# A nanobody against a Curtobacterium DUF3168 protein

The surface we are covering is a stretch of beta strands and neighboring loops on a DUF3168 domain-containing protein from Curtobacterium. It mixes hydrophobic side chains with polar and charged ones, and our binder is a nanobody. Every structure and binding effect here is a prediction and may be mistaken.

The target: MSTTLATSDLTKLRDEITAAITAAGITAVAYLPDRLNPPLALVQPGSPYIEPSKTSRPGAVRWAIHHEVILLVAPGDKRHQTVSLDALIEDSLGALVPFGIDQVAQPYSLQIGQNGPSYFAARIQLTTTR

The starting nanobody: EVQLLESGGGLVQAGDSLRLSCAASGRIDITYALGWFRQAPGKEREFVAAIELYWGFIYYADSVKGRFTISRDNAKNTVYLQMNSLKPEDTAIYYCAAIRNSGGSGGFDPDSVDYWGQGTQVTVSS

Computed backbone of the complex, before any changes:
């Protein structure tokens, strides 16, 4: 059992998630770009980011590490957006199996910034135990 | 510990605007969202709007989209709700909330709120 997380372990996990999506042919980054060019996957920490796993015991803590993958499709007509988002979700789920998929939340309209554009989006929630 | 203090409520007429403020004190984890729920008499609290602190992702309930605008002053740790084109149906107690839920599902669940404000009354007369 692991009782300690090193900083490089979190960065390594984030990079592994991002790389898995990229290997599936989807542009993926773990930062917010100045310009969004959908289709795009954004990898961010979940909330909470890190918590003791329910299998932890005093002196033998395991960590649940939560990430979210936010999938964006290009603006356009709603039928095309729906089909494009479904395809992006399917491809992403295939890539993300090793990382503890919890759920895909209901698709939504995501606005970035107070006066920014809105994107049709989905959120894949991941929990990895270390 | 986090404390949330709302202000800006009041009595207005339909079509008017109001601006709510929520000052957050204490340490808030950057993975939280700050936002607003509201509760009309005899109804459950419902999500209104939120802004995630990490990348500034913004969410609105369908009933307020286009009329309400959420914004944030990072320097003051304050979130605002600009409410335009108010309707009698907007009458409610408005609660500031610190929300642990990951967001993005088309609605935040009140059960995912770790910290609530005390609420501010908004009344819209016809």
């Amino acid at each position: 059992m692991s009782t300690t997380l090193a900083t490089s372990d979190l960065t390594k996990l984030r990079d592994e998630i991002t790389a898995a999506i990229t290997a599936a042919g989807i542009t993926a980054v773990a930062y917010l770009p100045d310009r969004l060019n959908p289709p795009l996957a954004l990898v961010q920490p979940g909330s909470p980011y890190i918590e003791p796993s329910k299998t932890s015991r005093p002196g033998a803590v395991r960590w649940a590490i939560h990430h979210e993958v936010i999938l964006l499709v290009a603006p356009g007509d709603k039928r095309h957006q729906t089909v494009s988002l479904d395809a992006l979700i399917e491809d992403s789920l295939g890539a993300l199996v090793p990382f503890g998929i919890d759920q895909v939340a209901q698709p939504y309209s995501l606005q970035i910034g107070q006066n920014g554009p809105s994107y049709f989006a989905a959120r894949i929630q991941l929990t990895t135990t270390r | 510990e986090v404390q949330l203090l709302e202000s800006g409520g009041g009595l207005v007429q339909a079509g008017d605007s109001l601006r709510l403020s929520c000052a957050a004190s204490g340490r808030i984890d950057i993975t939280y969202a700050l936002g607003w729920f509201r509760q009309a008499p005899g109804k459950e609290r419902e999500f209104v709007a939120a802004i995630e602190l990490y990348w500034g992702f913004i969410y609105y309930a369908d009933s307020v989209k286009g009329r309400f605008t959420i914004s944030r002053d990072n320097a003051k740790n304050t979130v605002y709700l600009q409410m335009n084109s108010l309707k009698p149906e907007d009458t409610a107690i408005y609660y500031c909330a610190a929300i642990r839920n990951s967001g993005g599902s088309g609605g935040f669940d009140p059960d995912s709120v770790d910290y609530w404000g005390q609420g501010t009354q908004v009344t819209v007369s016809s």

Numbering runs sequentially along each chain, with no antibody scheme. At the outset, the binder's CDR2 loop makes most of the contacts, CDR1 touches the target's Ser47, and CDR3 only skims the surface. Each step applies several swaps to the best binder so far, the parent sequence.

## Thr31 to Asp, Tyr54 to Asp, Tyr59 to Asn, Gly103 to Asn

This variant scores far below the parent sequence and has no reliable pose. In CDR2, Tyr54 had rested on the target's Gln44 and Pro45, and Tyr59 on its Tyr108 and Leu110. Losing both rings plausibly removes too much packing, though the CDR1 and CDR3 swaps may also contribute.

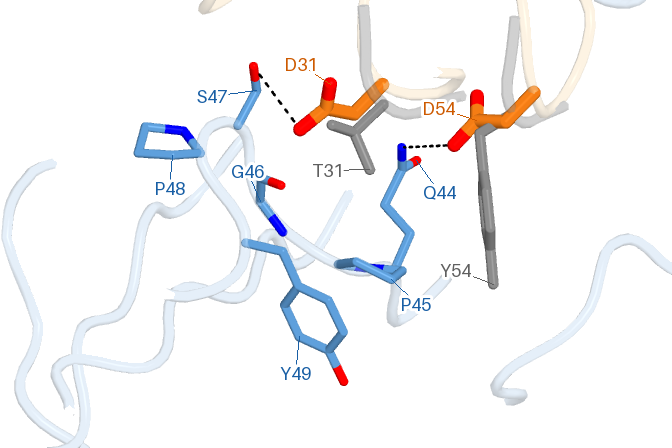
Thr31 to Asp and Tyr54 to Asp near target Gln44, Pro45 and Ser47, with old side chains gray, new ones orange and target residues blue. These views use one predicted model apiece and draw its polar contacts as dashes; the text counts only contacts that most of the models share.

## Thr31 to Asp, Glu52 to Asp, Ser102 to Gly

Computed binding goes down sharply, and the binder cannot be placed with confidence. Glu52, in CDR2, had formed a salt bridge with the target's Arg123. Aspartate keeps the charge but is one carbon shorter, so it may fall short. The other swaps alter a hydrogen-bond partner of target Ser47 and a faint CDR3 contact.

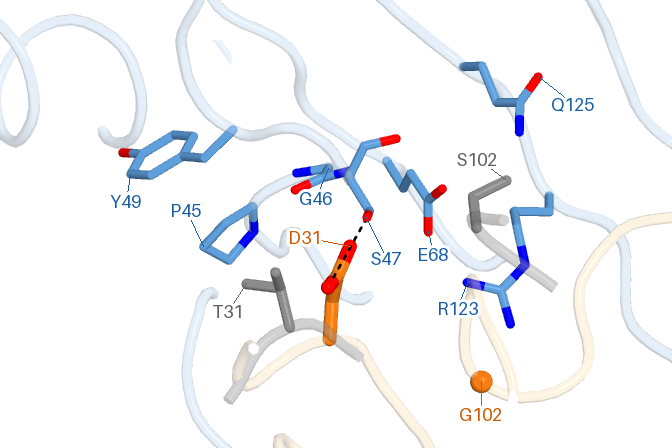
Thr31 to Asp and Ser102 to Gly near target Ser47, Glu68 and Arg123.

## Phe57 to Tyr, Ile58 to Lys, Arg100 to Gly, Ser105 to Ile

The calculation strongly disfavors this set and finds no convincing pose. Phe57, in CDR2, had sat against the target's Ile70, Leu110 and Ile112, a greasy patch where a hydroxyl could be costly to bury. Its neighbor Ile58 had paired backbones with target Gln111, while the two CDR3 residues hardly made contact.

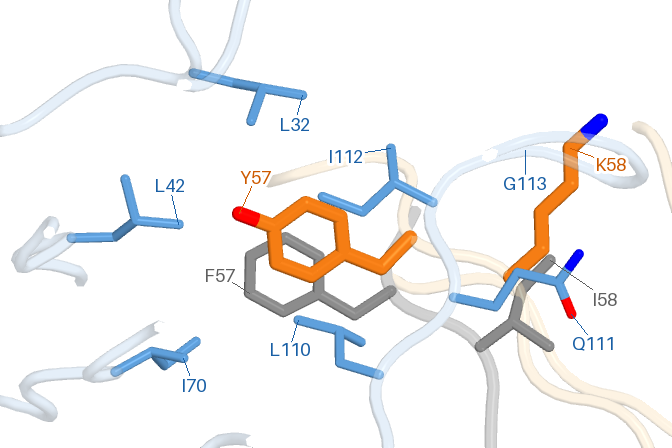
Phe57 to Tyr and Ile58 to Lys near target Ile70, Leu110, Gln111 and Ile112.

## Tyr32 to Asn, Tyr54 to Lys, Ser102 to Asp, Gly106 to Ser

Predicted affinity falls steeply, with no dependable pose. Of these binder residues, only Tyr54 had substantial contact, and a flexible lysine may poorly replace a flat ring against target Pro45. Asp102 could also be repelled by the target's Glu68.

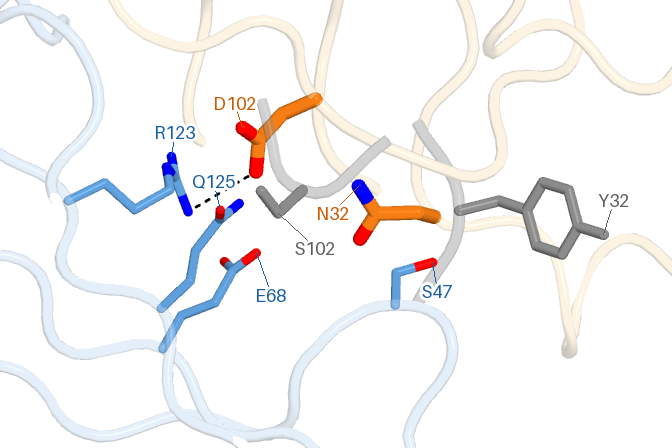
Ser102 to Asp and Tyr32 to Asn near target Ser47, Glu68 and Arg123.

## Ile58 to Leu, Asn101 to Arg, Ser102 to Gly, Gly107 to Pro

This design ranks higher and becomes the parent sequence. In CDR3, Asn101 had only brushed target Ser47. The longer, positive Arg101 forms a salt bridge with the target's Glu68 and hydrogen-bonds to its Pro45 backbone, despite lying near the like charge of its Arg123. Gly102 adds backbone hydrogen bonds to target Glu68 and Gln125.

Leu58 preserves the backbone pairing with target Gln111, and Pro107 makes no lasting contact. The new polar network is a likely source of the gain, but no swap is tested alone.

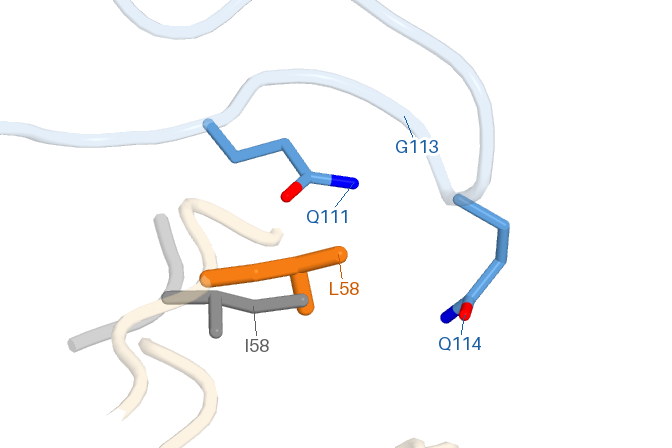
Ile58 to Leu beside target Gln111, Gly113 and Gln114.

## Tyr54 to Asp, Leu58 to Val, Arg100 to Gly, Arg101 to Asn

The result scores far below the parent sequence, and its pose is uncertain. It gives up both the Tyr54 ring and the arginine that reaches target Glu68, either of which could explain the drop.

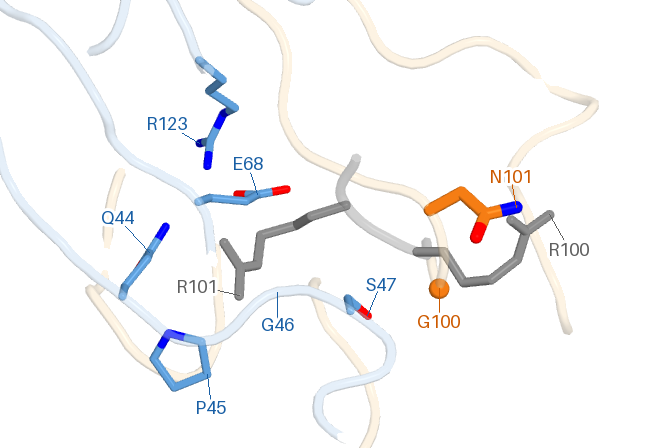
Arg101 to Asn and Arg100 to Gly, overlaid on one pose near target Pro45, Ser47 and Glu68.

## Glu52 to Asp, Phe57 to Ala, Arg100 to Ser

Computed binding drops heavily, leaving no trustworthy pose. Alanine is too small to cover the target's Leu32, Ile70, Leu110 and Ile112 as Phe57 did, and the acid facing its Arg123 is shortened again. Both are reasonable suspects.

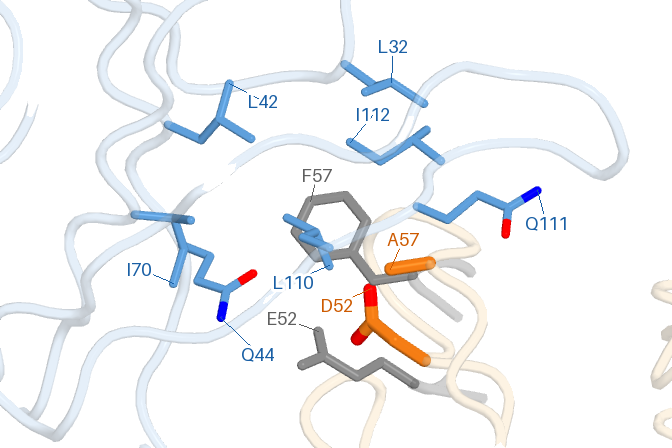
Phe57 to Ala and Glu52 to Asp near target Leu32, Ile70, Leu110 and Ile112.

## Thr31 to Asp, Trp55 to Gln, Ser105 to Leu

Predicted affinity rises, and we carry all three swaps forward. Trp55, in CDR2, had spread over the target's Ala30, Tyr31, Leu32, Leu42 and Gln44. Glutamine trades that packing for a hydrogen bond to Gln44, so a large ring appears dispensable here.

Asp31 keeps threonine's hydrogen bond to target Ser47, and Leu105 has no steady partner in this model. Asp31 also appeared in the first two steps, which suggests its companions caused those losses.

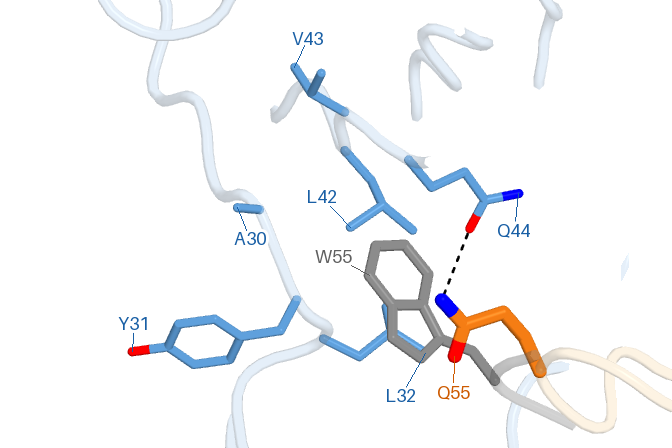
Trp55 to Gln among target Tyr31, Leu32, Leu42 and Gln44.

## Ile99 to Trp, Gly106 to Lys

The calculation favors this CDR3 pair, giving us a new parent sequence. Position 99 has no steady target contact before or after, and Lys106 only grazes the target's Gln106. The binder's Pro107 now rests against that glutamine. The loop may be better shaped, but the contacts explain little.

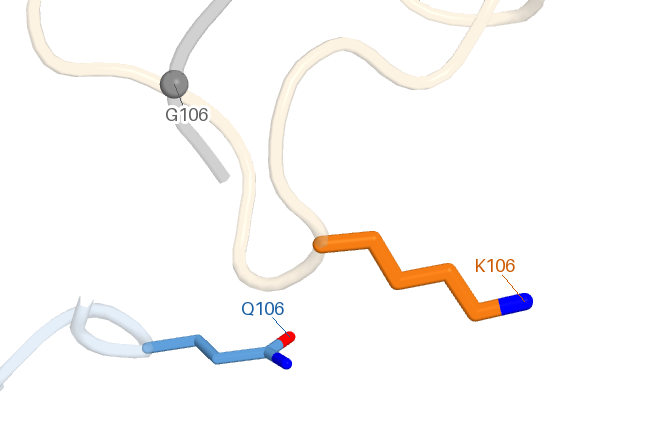
Gly106 to Lys, overlaid on one pose beside target Gln106.

## Pro107 to Asp, Phe108 to Leu

This pair ranks lower. The binder loses Pro107's packing on target Gln106 and Phe108's light touch on target Tyr108, although its Leu105 moves against Gln106. Proline restricts the backbone, so replacing it may also loosen CDR3.

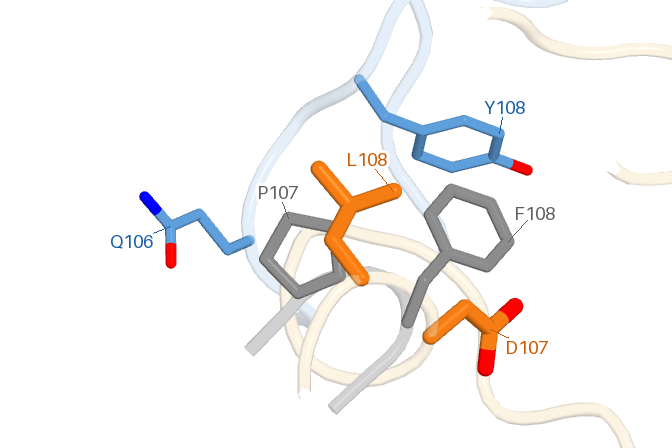
Pro107 to Asp and Phe108 to Leu near target Gln106 and Tyr108.

## Gly56 to His, Arg100 to Leu

Computed binding stays about level, so we keep the parent sequence. In CDR2, His56 gains hydrogen bonds to the target's Gly113 backbone and Gln114. Meanwhile target Ser47 loses its hydrogen bonds to the binder's Asp31 and Arg100, the latter present in the current parent. Gains and losses may cancel.

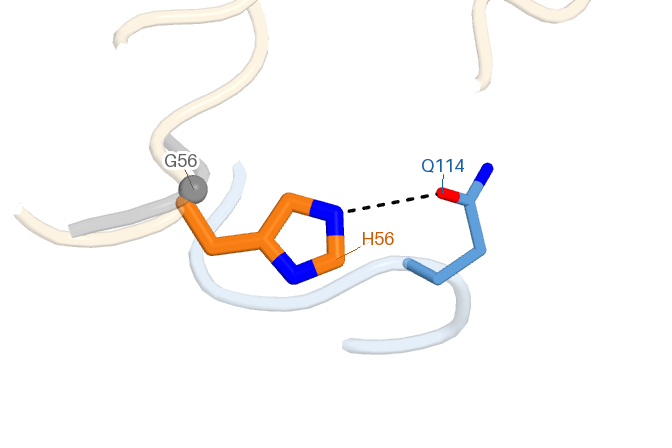
Gly56 to His beside target Gln114.

## Tyr59 to Gln, Leu105 to Ile, Pro107 to Gly, Phe108 to Arg

Predicted affinity falls. Gln59 still touches target Tyr108, but lacks the tyrosine's packing on target Leu110 and its hydrogen bond to target Arg123. A ring tipped with a hydroxyl can do both jobs at once. Gly107 also loses proline's contact with target Gln106, so the cost may be shared.

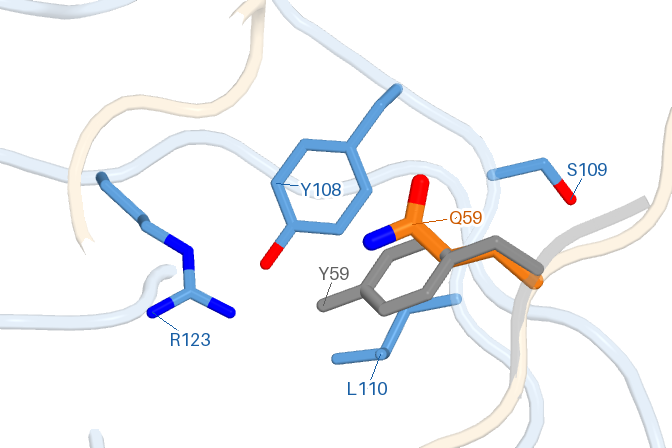
Tyr59 to Gln near target Tyr108, Leu110 and Arg123.

## Tyr54 to Thr, Arg101 to Ile, Leu105 to Phe, Phe108 to Gly

This variant ranks far lower, though it has a pose we can inspect. Thr54 scarcely reaches target Gln44 and leaves Pro45. Ile101 makes a backbone hydrogen bond to target Ser47 but cannot form the salt bridge with Glu68. Binder positions 105 and 108 lose contact too, so several anchors seem to weaken together.

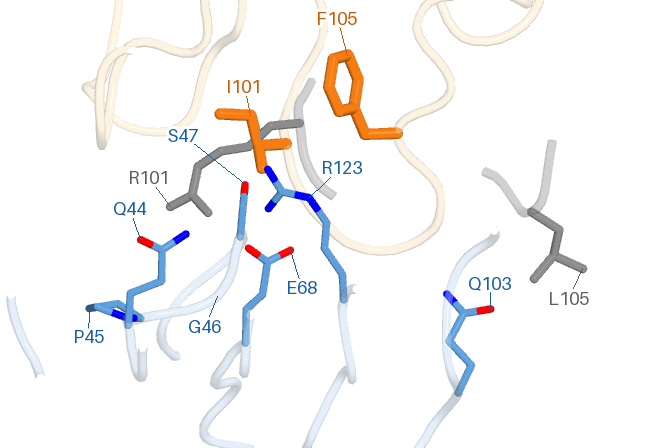
Arg101 to Ile and Leu105 to Phe near target Pro45, Glu68 and Gln103.

## Gln55 to Tyr, Leu58 to Met, Gly103 to Ala, Leu105 to Gly

The calculation disfavors this combination. Tyr55 packs on target Leu32 and Leu42 and bonds to the Leu32 backbone, but target Gln44 loses both the hydrogen bond from position 55 and its packing with Tyr54. A bulky ring may disturb that arrangement. Met58 keeps the backbone pairing, while Gly105 gives up the parent's leucine contact with target Gln103.

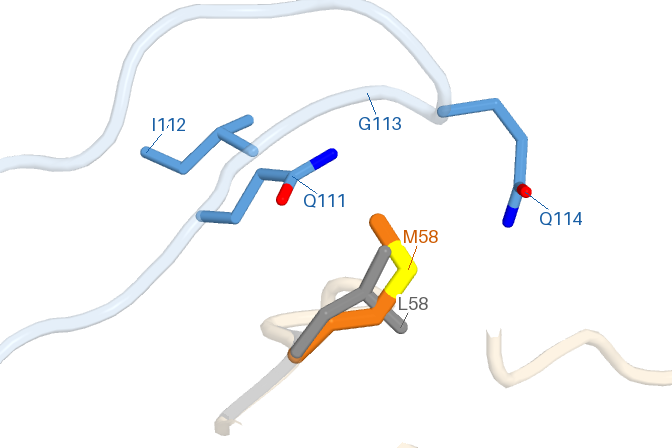
Leu58 to Met beside target Gln111, Gly113 and Gln114.

## Glu52 to Arg, Pro107 to Leu

Computed binding plunges, and no reliable pose emerges. Arg52 puts a positive charge where glutamate had paired with target Arg123, making repulsion a likely cause. The loss of Pro107 may add to it.

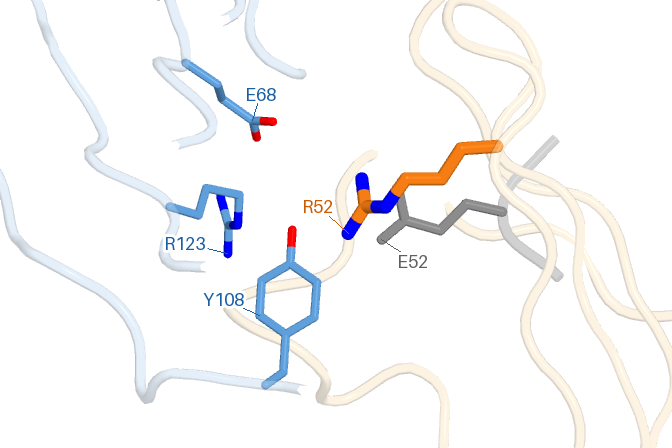
Glu52 to Arg near target Glu68, Tyr108 and Arg123.

## Phe57 to Met, Arg100 to Gly, Arg101 to Asn, Gly102 to Arg

Here the binder scores far below the parent sequence, without a credible pose. Methionine is hydrophobic but lacks the flat face that Phe57 lays on target Leu110 and Ile112. Arginine at 102 evidently does not rescue the variant, and may be poorly placed to replace Arg101's bridge to target Glu68.

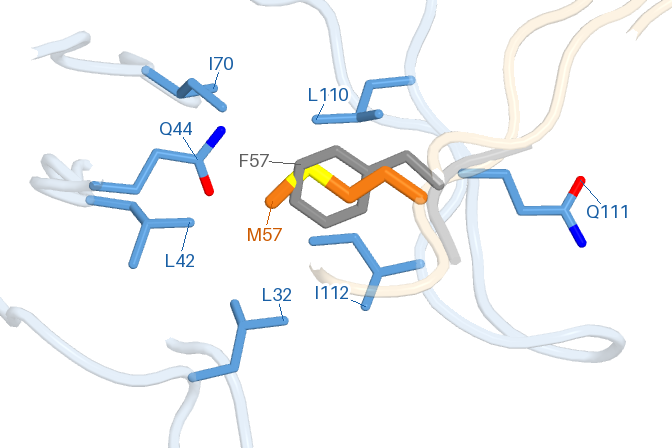
Phe57 to Met near target Ile70, Leu110 and Ile112.

## Ala33 to Thr, Gly103 to Ala, Asp109 to Ser, Ser112 to Asn

Predicted affinity goes up, and these swaps are kept. Position 33 lies in CDR1 and the others in CDR3. None has steady target contact before or after, so any effect is presumably indirect, perhaps through loop shape.

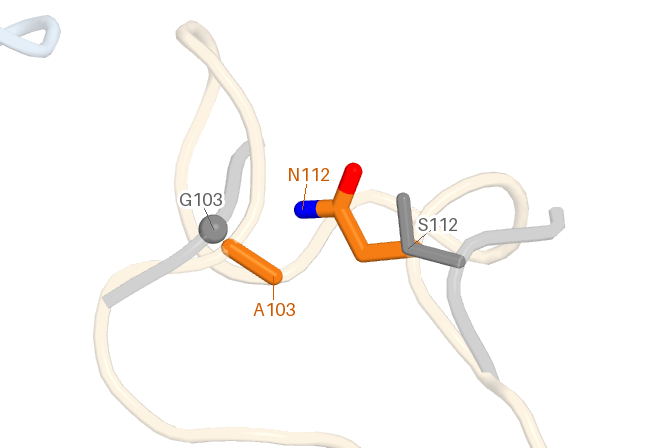
Gly103 to Ala and Ser112 to Asn, with no target residue close enough to draw.

## What the predictions favor

That last variant is our best overall, ranking far above the start with a confidently modelled interface.

Its sequence: EVQLLESGGGLVQAGDSLRLSCAASGRIDIDYTLGWFRQAPGKEREFVAAIELYQGFLYYADSVKGRFTISRDNAKNTVYLQMNSLKPEDTAIYYCAAWRRGAGLKPFSPDNVDYWGQGTQVTVSS

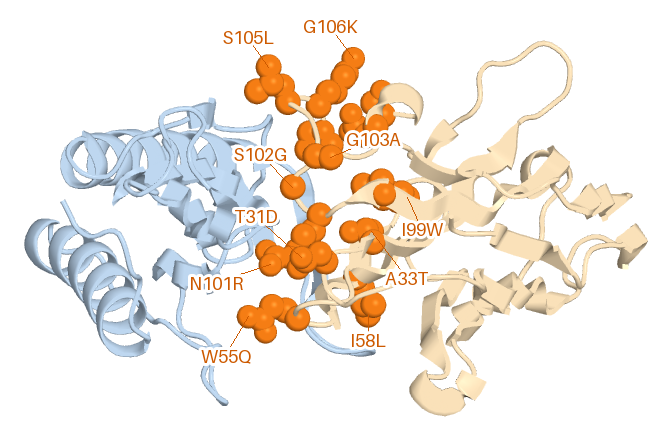
The final complex, with the target pale blue, the binder pale orange and changed side chains as orange spheres.

The predictions favor a CDR2 with Glu52 opposite target Arg123, and three aromatic rings: Tyr54 on target Gln44 and Pro45, Phe57 on target Leu32, Leu110 and Ile112, and Tyr59 on target Tyr108 and Leu110. Position 55 suits a polar glutamine bonding to target Gln44, while Leu58 pairs its backbone with target Gln111.

Around that core, they favor Arg101 reaching target Glu68 and a small hydrogen-bonding residue at 31 for target Ser47. The binder's Leu105, Pro107 and Phe108 add nonpolar packing along the target's Gln103, Gln106 and Tyr108.

The changes to avoid are shortening or reversing the charge at 52, replacing any of the three CDR2 rings, and removing Arg101 or Pro107. Every variant that does so ranks lower, although each carries other swaps, so these individual preferences remain inferences.